A binder for this putative pre-16S rRNA nuclease from Clostridia faced a mixed surface: aliphatic and aromatic side chains, which favor burial, lay beside charged ones, which give up their water reluctantly. The binder was a nanobody, and both chains are numbered sequentially, without an antibody numbering scheme. All structures and binding outcomes described here were computed, and none was measured.

Target sequence: MRILGLDIGEKRIGIALSDPLGWTAQSLKTLERRGIKSDLMEIIKIINEHNIEKIVVGLPKNMNGSLGPASEKVMRFCEKLKEKTDKEIVFEDERLTTMQAERILIDADMSRKKRKGVIDSVAATFILQSYLDRNRKI

Starting nanobody: ELQLVESGGGLVQAGGSLTVSCAASGRTFSIYIMGWSRQAPGKERELVAVIDGDGETKYADTVKGRFTISRDNAKNTLYLQMNSLKPEDTAMYYCAAALKGIYGFSYWGQGTQVTVSG

The two are predicted to dock like this:
Amino acid sequence: MRILGLDIGEKRIGIALSDPLGWTAQSLKTLERRGIKSDLMEIIKIINEHNIEKIVVGLPKNMNGSLGPASEKVMRFCEKLKEKTDKEIVFEDERLTTMQAERILIDADMSRKKRKGVIDSVAATFILQSYLDRNRKI
Amino acid sequence: ELQLVESGGGLVQAGGSLTVSCAASGRTFSIYIMGWSRQAPGKERELVAVIDGDGETKYADTVKGRFTISRDNAKNTLYLQMNSLKPEDTAMYYCAAALKGIYGFSYWGQGTQVTVSG
Repeated sequence: MRILGLDIGEKRIGIALSDPLGWTAQSLKTLERRGIKSDLMEIIKIINEHNIEKIVVGLPKNMNGSLGPASEKVMRFCEKLKEKTDKEIVFEDERLTTMQAERILIDADMSRKKRKGVIDSVAATFILQSYLDRNRKI
Repeated sequence: ELQLVESGGGLVQAGGSLTVSCAASGRTFSIYIMGWSRQAPGKERELVAVIDGDGETKYADTVKGRFTISRDNAKNTLYLQMNSLKPEDTAMYYCAAALKGIYGFSYWGQGTQVTVSG
């Protein structure tokens, strides 16, 4: 049973998948958005193909914890997704993911140029990893 | 860049024990989540054990209670102690590393063969 991570953007959806033991997140694909019906069909295909048990969605809250326009768009997308699947959808706060990713890459002794390139591409993986880290112990 | 080399595979009788090792090169071993995967002929690769930098572990049900993963961060070495071995444990065993939140298990060794007879 696997957990799916989603980074729902304006033009692309980042998709990550947990390892079978639920310990690490890895990038699965980046979906170019073509419209709500097409986007949902692709996500449902992935849910069935990978036997997903739970869907984790990044929620870009304001730094004070309030919801903004970006969060509203994500939540509206998820309302439509709920109509097409019975899998649980949970939200993960995105507020600190870039800073945390940067710290990890510095600890890995990665050059500034490499870090910048990697950080731009890891949002879905980091969203899912953050959820896995917080929920492992139960 | 992390490089991984497994060793310690071999032939062992059913019911026996074997430890495989993975030597890691690089300055930052302790920040990686480490794991062991195995692949038997004609089967998909199976992640059997994981251990984080703090020593927390998880096992696949197929090996729980028989296998123990451990790490020595001072020596940059990962271990898998395999007890009560069965013929179905016969596989190529791969060491793997993940950089949490950045890369899943994307650093792999070349594997060491474990064969359980009889």

In the starting model, the nanobody's CDR3 loop lay against the target's helices, with CDR1 alongside at target D107 and A108. CDR2 and framework residue L47 met a target loop carrying D19, L21 and W23. Each variant was made by substitution in the template, meaning the best nanobody so far, and was compared with it.

The first variant was I102L+G104H. In CDR3, I102 sat among target A101, I104, L105, V122 and F126, while G104 shared a backbone hydrogen bond with target A25. The pair scored far below the template. No reliable bound structure emerged, so the altered branching at 102, the added bulk at 104 or both could have been responsible.

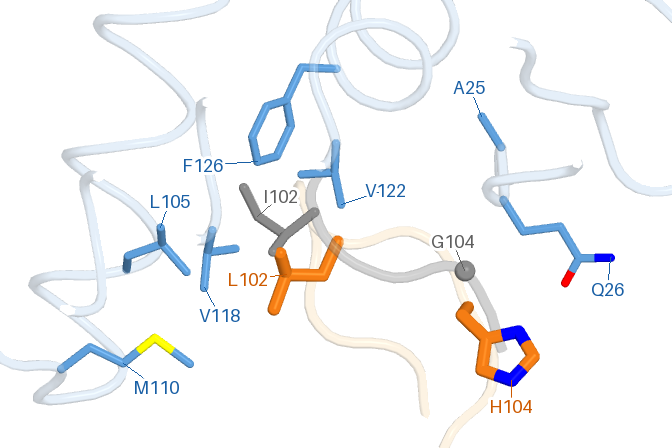
I102L+G104H near target A25, L105, V122 and F126, with old side chains gray, new ones orange and target residues blue. Each close-up shows one of several predicted models, with close polar atoms joined by dashes; the text counts only contacts that most of the models share.

T57S removed a methyl group from a CDR2 residue that only grazed target W23. The variant scored about level with the template and was not kept. Serine made the same marginal contact, suggesting that the methyl group contributed little.

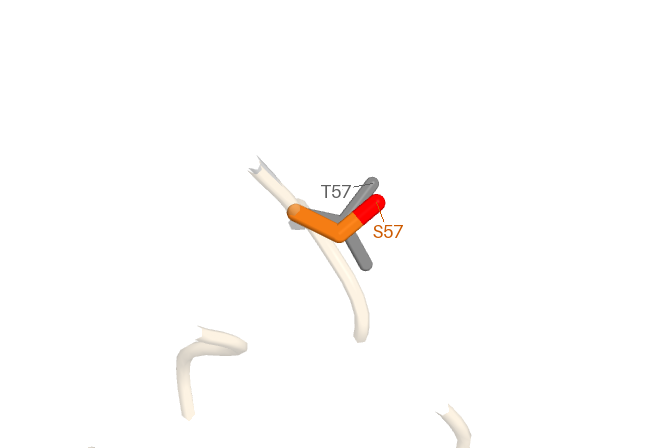
T57S, with no target residue near enough to be drawn.

In K100Y+I102L, leucine again entered the hydrophobic cluster, and tyrosine replaced a CDR3 lysine that lay against target Q129 and formed a salt bridge with target D133. This was predicted to impair binding severely. The complex could not be modelled with confidence. Tyrosine cannot supply the lost positive charge, but its effect was inseparable from the leucine's.

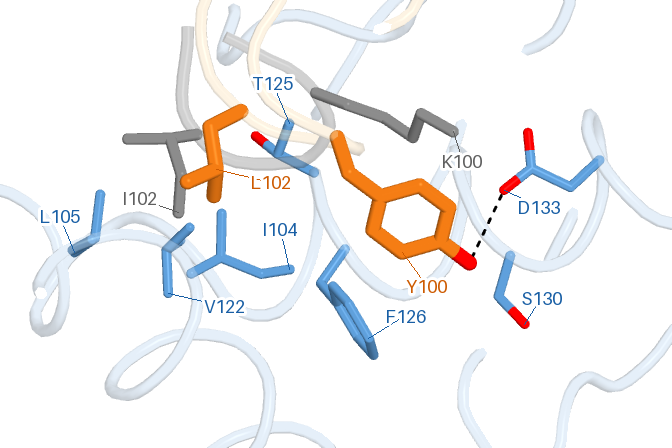
K100Y+I102L with target I104, L105, F126 and D133.

L99V+I102T shortened a CDR3 leucine resting on target I104 and A108 and put a hydroxyl group among I102's nonpolar neighbors. It scored far below the template and gave no dependable pose. Both substitutions reduce hydrophobic surface, a plausible cost against these helices.

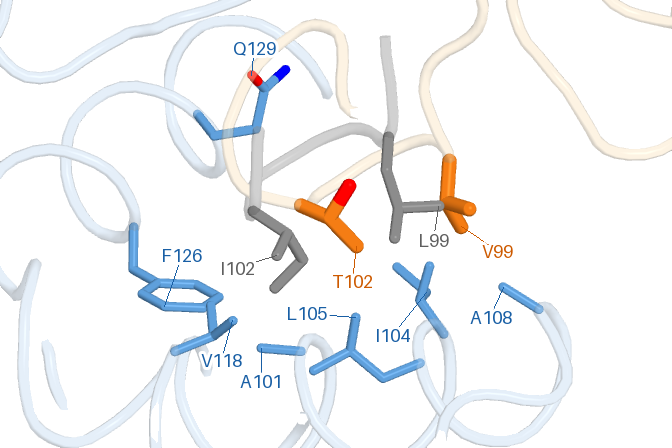
L99V+I102T with target I104, L105, A108 and F126.

I102V kept the beta branch of the isoleucine between the target's helices but removed one carbon. It was predicted to diminish binding. Although the new contacts were uncertain, this single substitution suggested that the site favored isoleucine's full length.

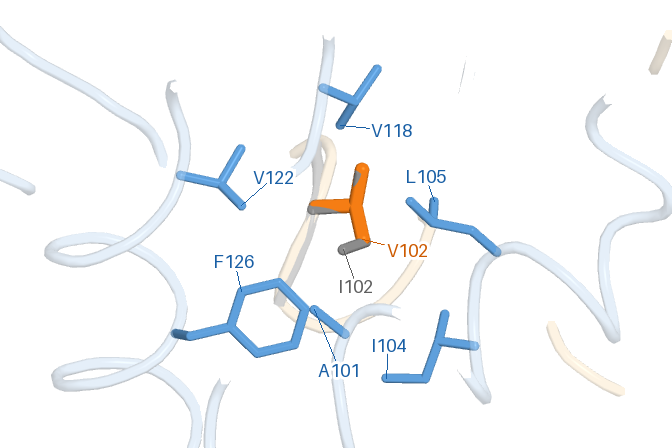
I102V among target A101, I104, L105, V122 and F126.

V50P+I102F placed an aromatic ring in the same cluster and a proline in CDR2, where V50 touched target L21 and W23. The variant scored below the template, with no trustworthy structure to show why. The ring may have been too large, or proline may have disturbed the backbone.

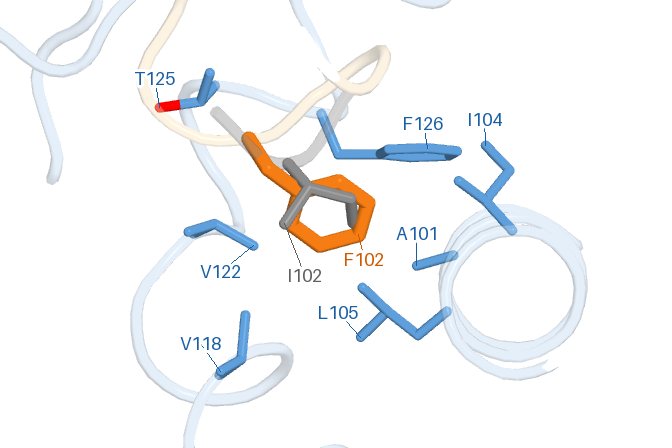
I102F among target I104, L105, V122 and F126.

T57S+K100R combined the small change beside target W23 with a different cation in place of the lysine that contacted target Q129 and D133. It scored above the template and replaced it. R100 preserved those contacts, including the salt bridge, despite approaching the like charge of target R136. Because T57S alone had been neutral, arginine probably supplied the gain, perhaps because its broad guanidinium group pairs well with a carboxylate.

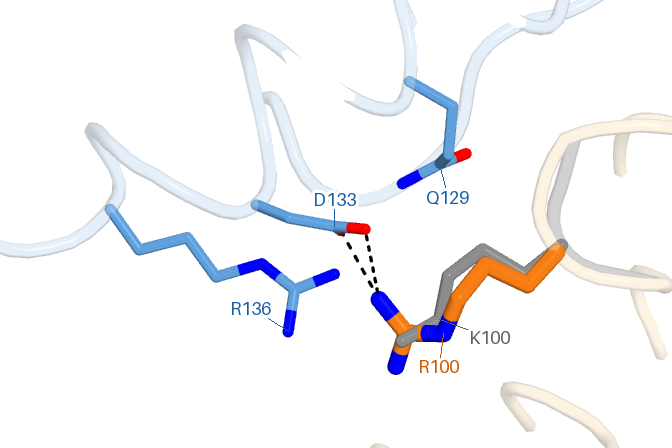
K100R beside target Q129, D133 and R136.

I31N+I33Y altered CDR1, where I31 rested on target D107 and A108 and I33 on target T24. Predicted binding was greatly impaired, and the nanobody could not be placed reliably. Lost nonpolar contact at 31 and crowding at 33 were both possible causes.

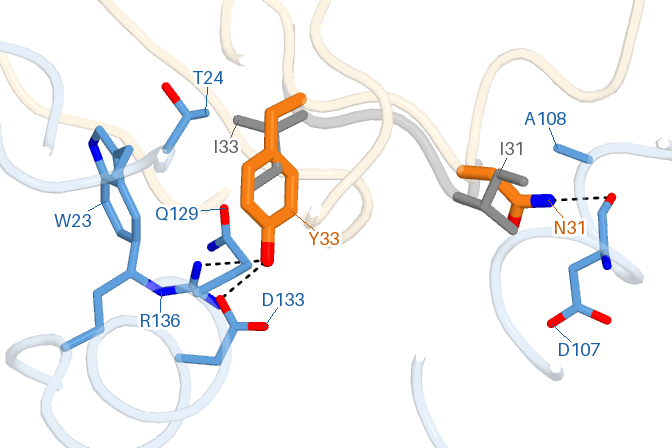
I31N+I33Y with target W23, T24, D107 and A108.

E56R+S57N changed adjacent CDR2 residues, each of which only brushed target W23. The pair was predicted to boost binding and was carried forward. N57 remained peripheral, whereas R56 made a hydrogen bond from its backbone to target W23 and lay against target R136 and I138. Arginines can stack despite their like charges, and removing a glutamate near target D133 may also have helped. The contacts pointed to position 56, although this variant did not separate the substitutions.

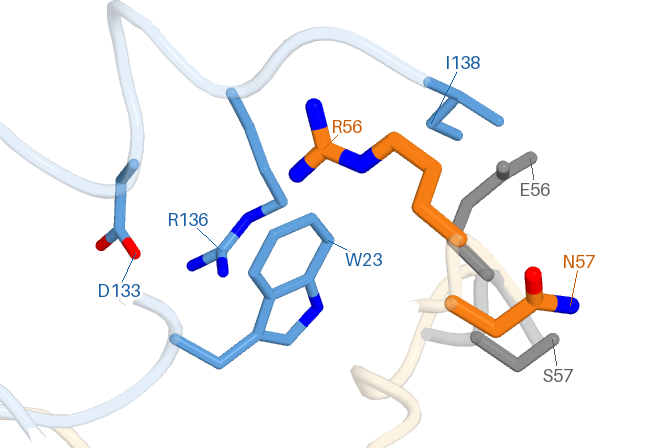
E56R+S57N near target W23, D133, R136 and I138.

V50Y put a large phenolic side chain where valine met target L21 and W23. It scored far below the template. The tyrosine contacted target W23 and T24 and hydrogen-bonded to target R136, but binder K58 lost target L21, binder A98 lost target T24, and binder T28 lost target D107. The ring probably shifted the nanobody, gaining local contacts at the expense of the wider fit.

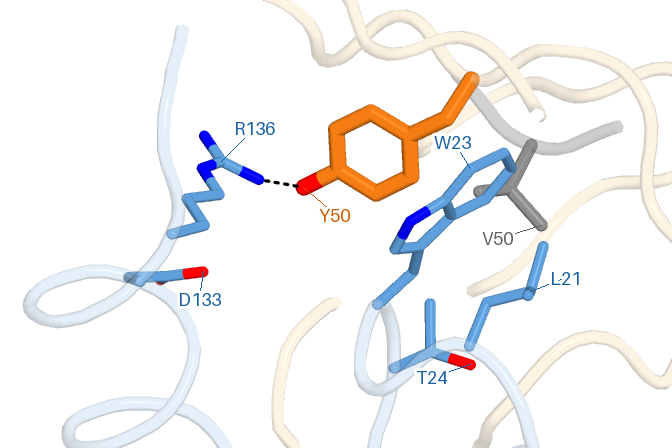
V50Y with target L21, W23, T24 and R136.

Y59E introduced a carboxylate at a CDR2 position that scarcely reached target L21. It was predicted to improve binding and joined the template. E59 had no persistent target contact. Elsewhere, binder R56 gained a hydrogen bond to the backbone of target D133, and binder K58 left target L21. The benefit may have been indirect, as the contacts at 59 did not explain it.

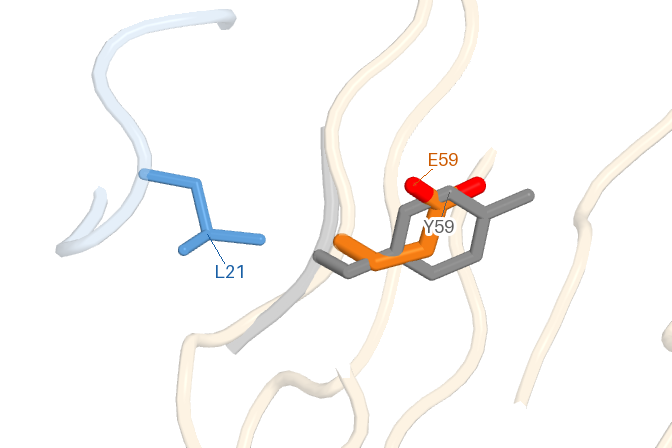
Y59E beside target L21.

T28I removed the hydroxyl group from a CDR1 threonine that touched target D107 and hydrogen-bonded to its backbone. This variant scored above the template and became the new one. I28 still lay against target D107, without the hydrogen bond, while binder Y103 gained contact with target M110 and binder R27 lost target D109. An exposed hydrogen bond competes with water, so a small adjustment in packing may have outweighed its loss.

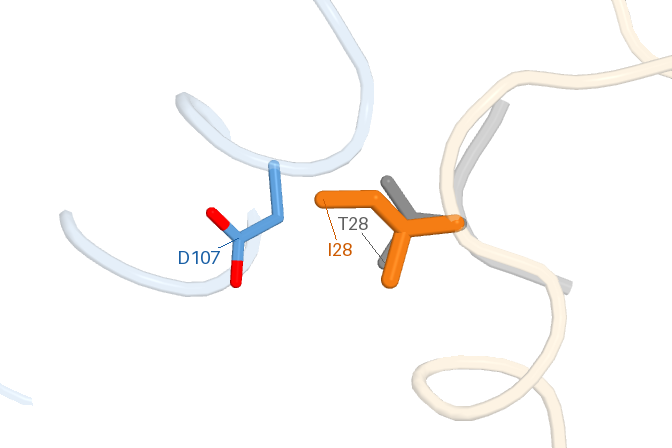
T28I beside target D107.

I102V was then made in this template, where isoleucine still contacted target A101, I104, L105, V122 and F126. Once again it was predicted to diminish binding. Valine retained only target L105, supporting the inference that the shorter side chain underfilled the pocket.

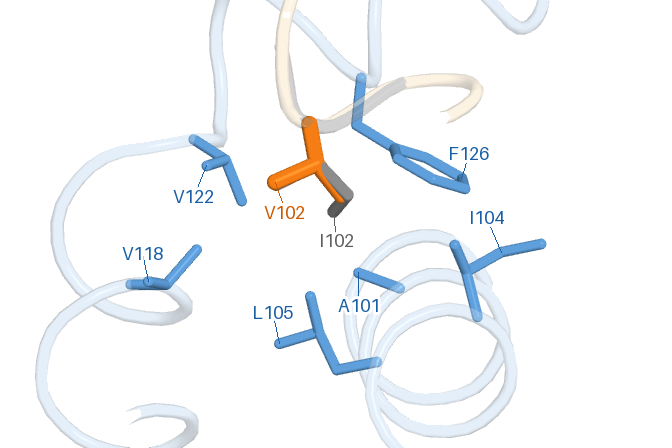
I102V with target A101, I104, L105, V118, V122 and F126.

R56S shortened the arginine that lay on target R136 and hydrogen-bonded to target W23 and D133. The result scored below the template. Serine formed a hydrogen bond to target R136, but the former bonds disappeared, as did the contacts of binder I102 with target F126 and binder Y103 with target M110. Like charges also drew together, binder D52 with target D133 and binder R100 with target R136. The arginine therefore seemed to help seat the whole interface.

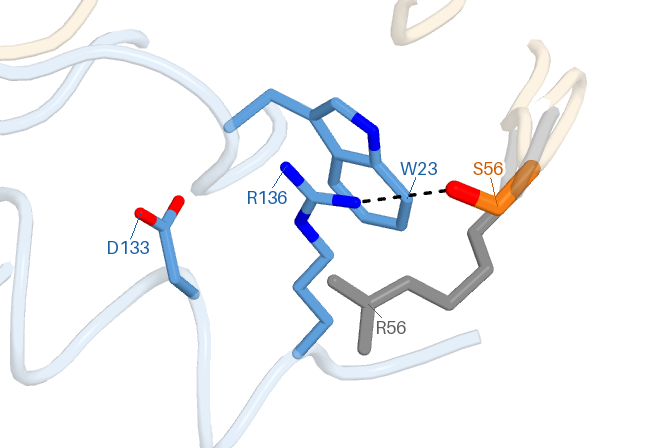
R56S near target W23, D133 and R136.

R56K+G104L exchanged that same arginine for another cation and enlarged the CDR3 glycine, which now only skimmed target A25 and Q26. Together they were predicted to impair binding severely, and no reliable pose was obtained. Lysine may not have reproduced arginine's bonding, or leucine may not have fitted beside the target strand.

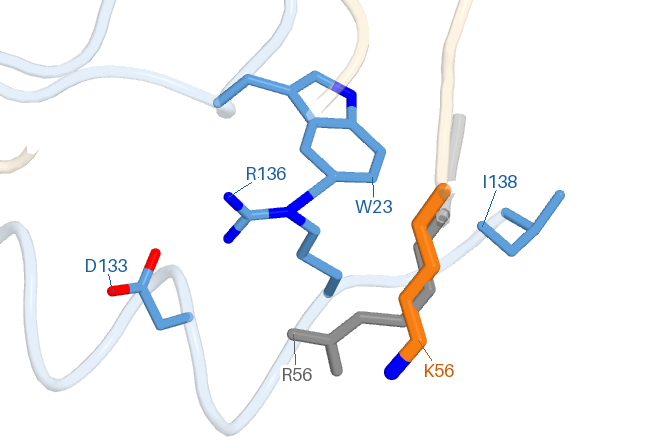
R56K near target W23, D133, R136 and I138.

G104S added just a small polar side chain to the glycine by target A25 and Q26. It scored far below the template. Serine hydrogen-bonded to target T24 and touched target Q26, but binder G101 traded its backbone bond with target F126 for one with target T125, and binder Y103 lost target M110. Every variant that replaced G104 had fared poorly, suggesting that CDR3 needed glycine's small size or backbone freedom.

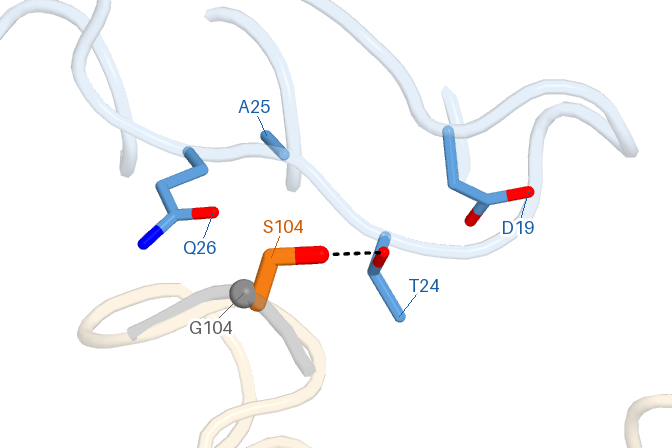
G104S with target D19, T24, A25 and Q26.

R100Y+F105M replaced the arginine that met target Q129 and D133, along with a CDR3 phenylalanine resting on target T24. Predicted binding was sharply diminished. Y100 hydrogen-bonded to target Q100 and contacted target I104, F126, Q129 and D133, but the salt bridge was gone and M105 hardly reached target T24. Binder G101 lost its bond to target F126, and binder I102 exchanged target A101 and V122 for V118. The new contacts apparently could not offset these losses, to which either substitution may have contributed.

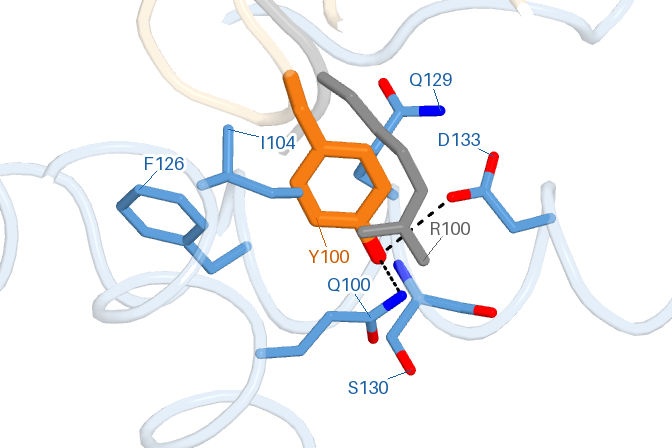
R100Y among target Q100, I104, F126, Q129 and D133.

The best design was thus the template carrying T28I+E56R+T57N+Y59E+K100R relative to the start. It scored far above the starting nanobody, and its interface was modelled with confidence.

Final nanobody: ELQLVESGGGLVQAGGSLTVSCAASGRIFSIYIMGWSRQAPGKERELVAVIDGDGRNKEADTVKGRFTISRDNAKNTLYLQMNSLKPEDTAMYYCAAALRGIYGFSYWGQGTQVTVSG

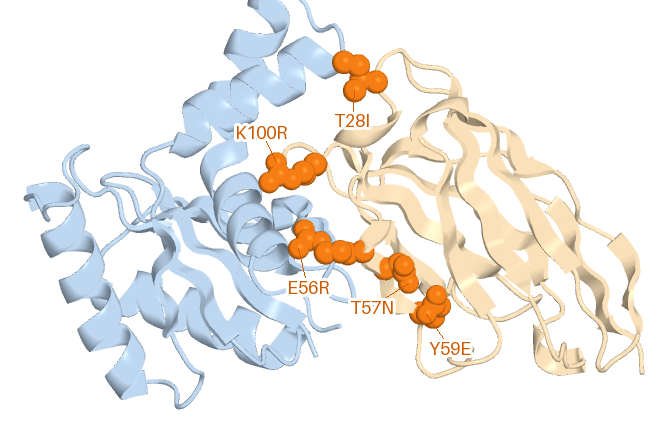
The final complex, with the target pale blue, the binder pale orange and side chains that differ from the start as orange spheres.

Against this target, the predictions favored a CDR3 with isoleucine at 102 to fill the pocket between the helices, a cation at 100 (preferably arginine) for target D133, and glycine at 104, with the G101 backbone bonded to target F126. In CDR2, they favored compact valine at 50 against target L21 and W23, and arginine at 56 near target W23, D133 and R136. At the binder's periphery, isoleucine at 28 and glutamate at 59 were preferred, and 57 tolerated small polar residues. Nonpolar binder residues I31, I33, L99 and F105 completed the interface, although they were only ever changed in pairs. The changes to avoid were shortening 102 or 56, enlarging 50, adding a side chain at 104 and, probably, removing the charge at 100. Several of these made a new hydrogen bond yet scored below the template, so each new contact had to be weighed against those lost elsewhere.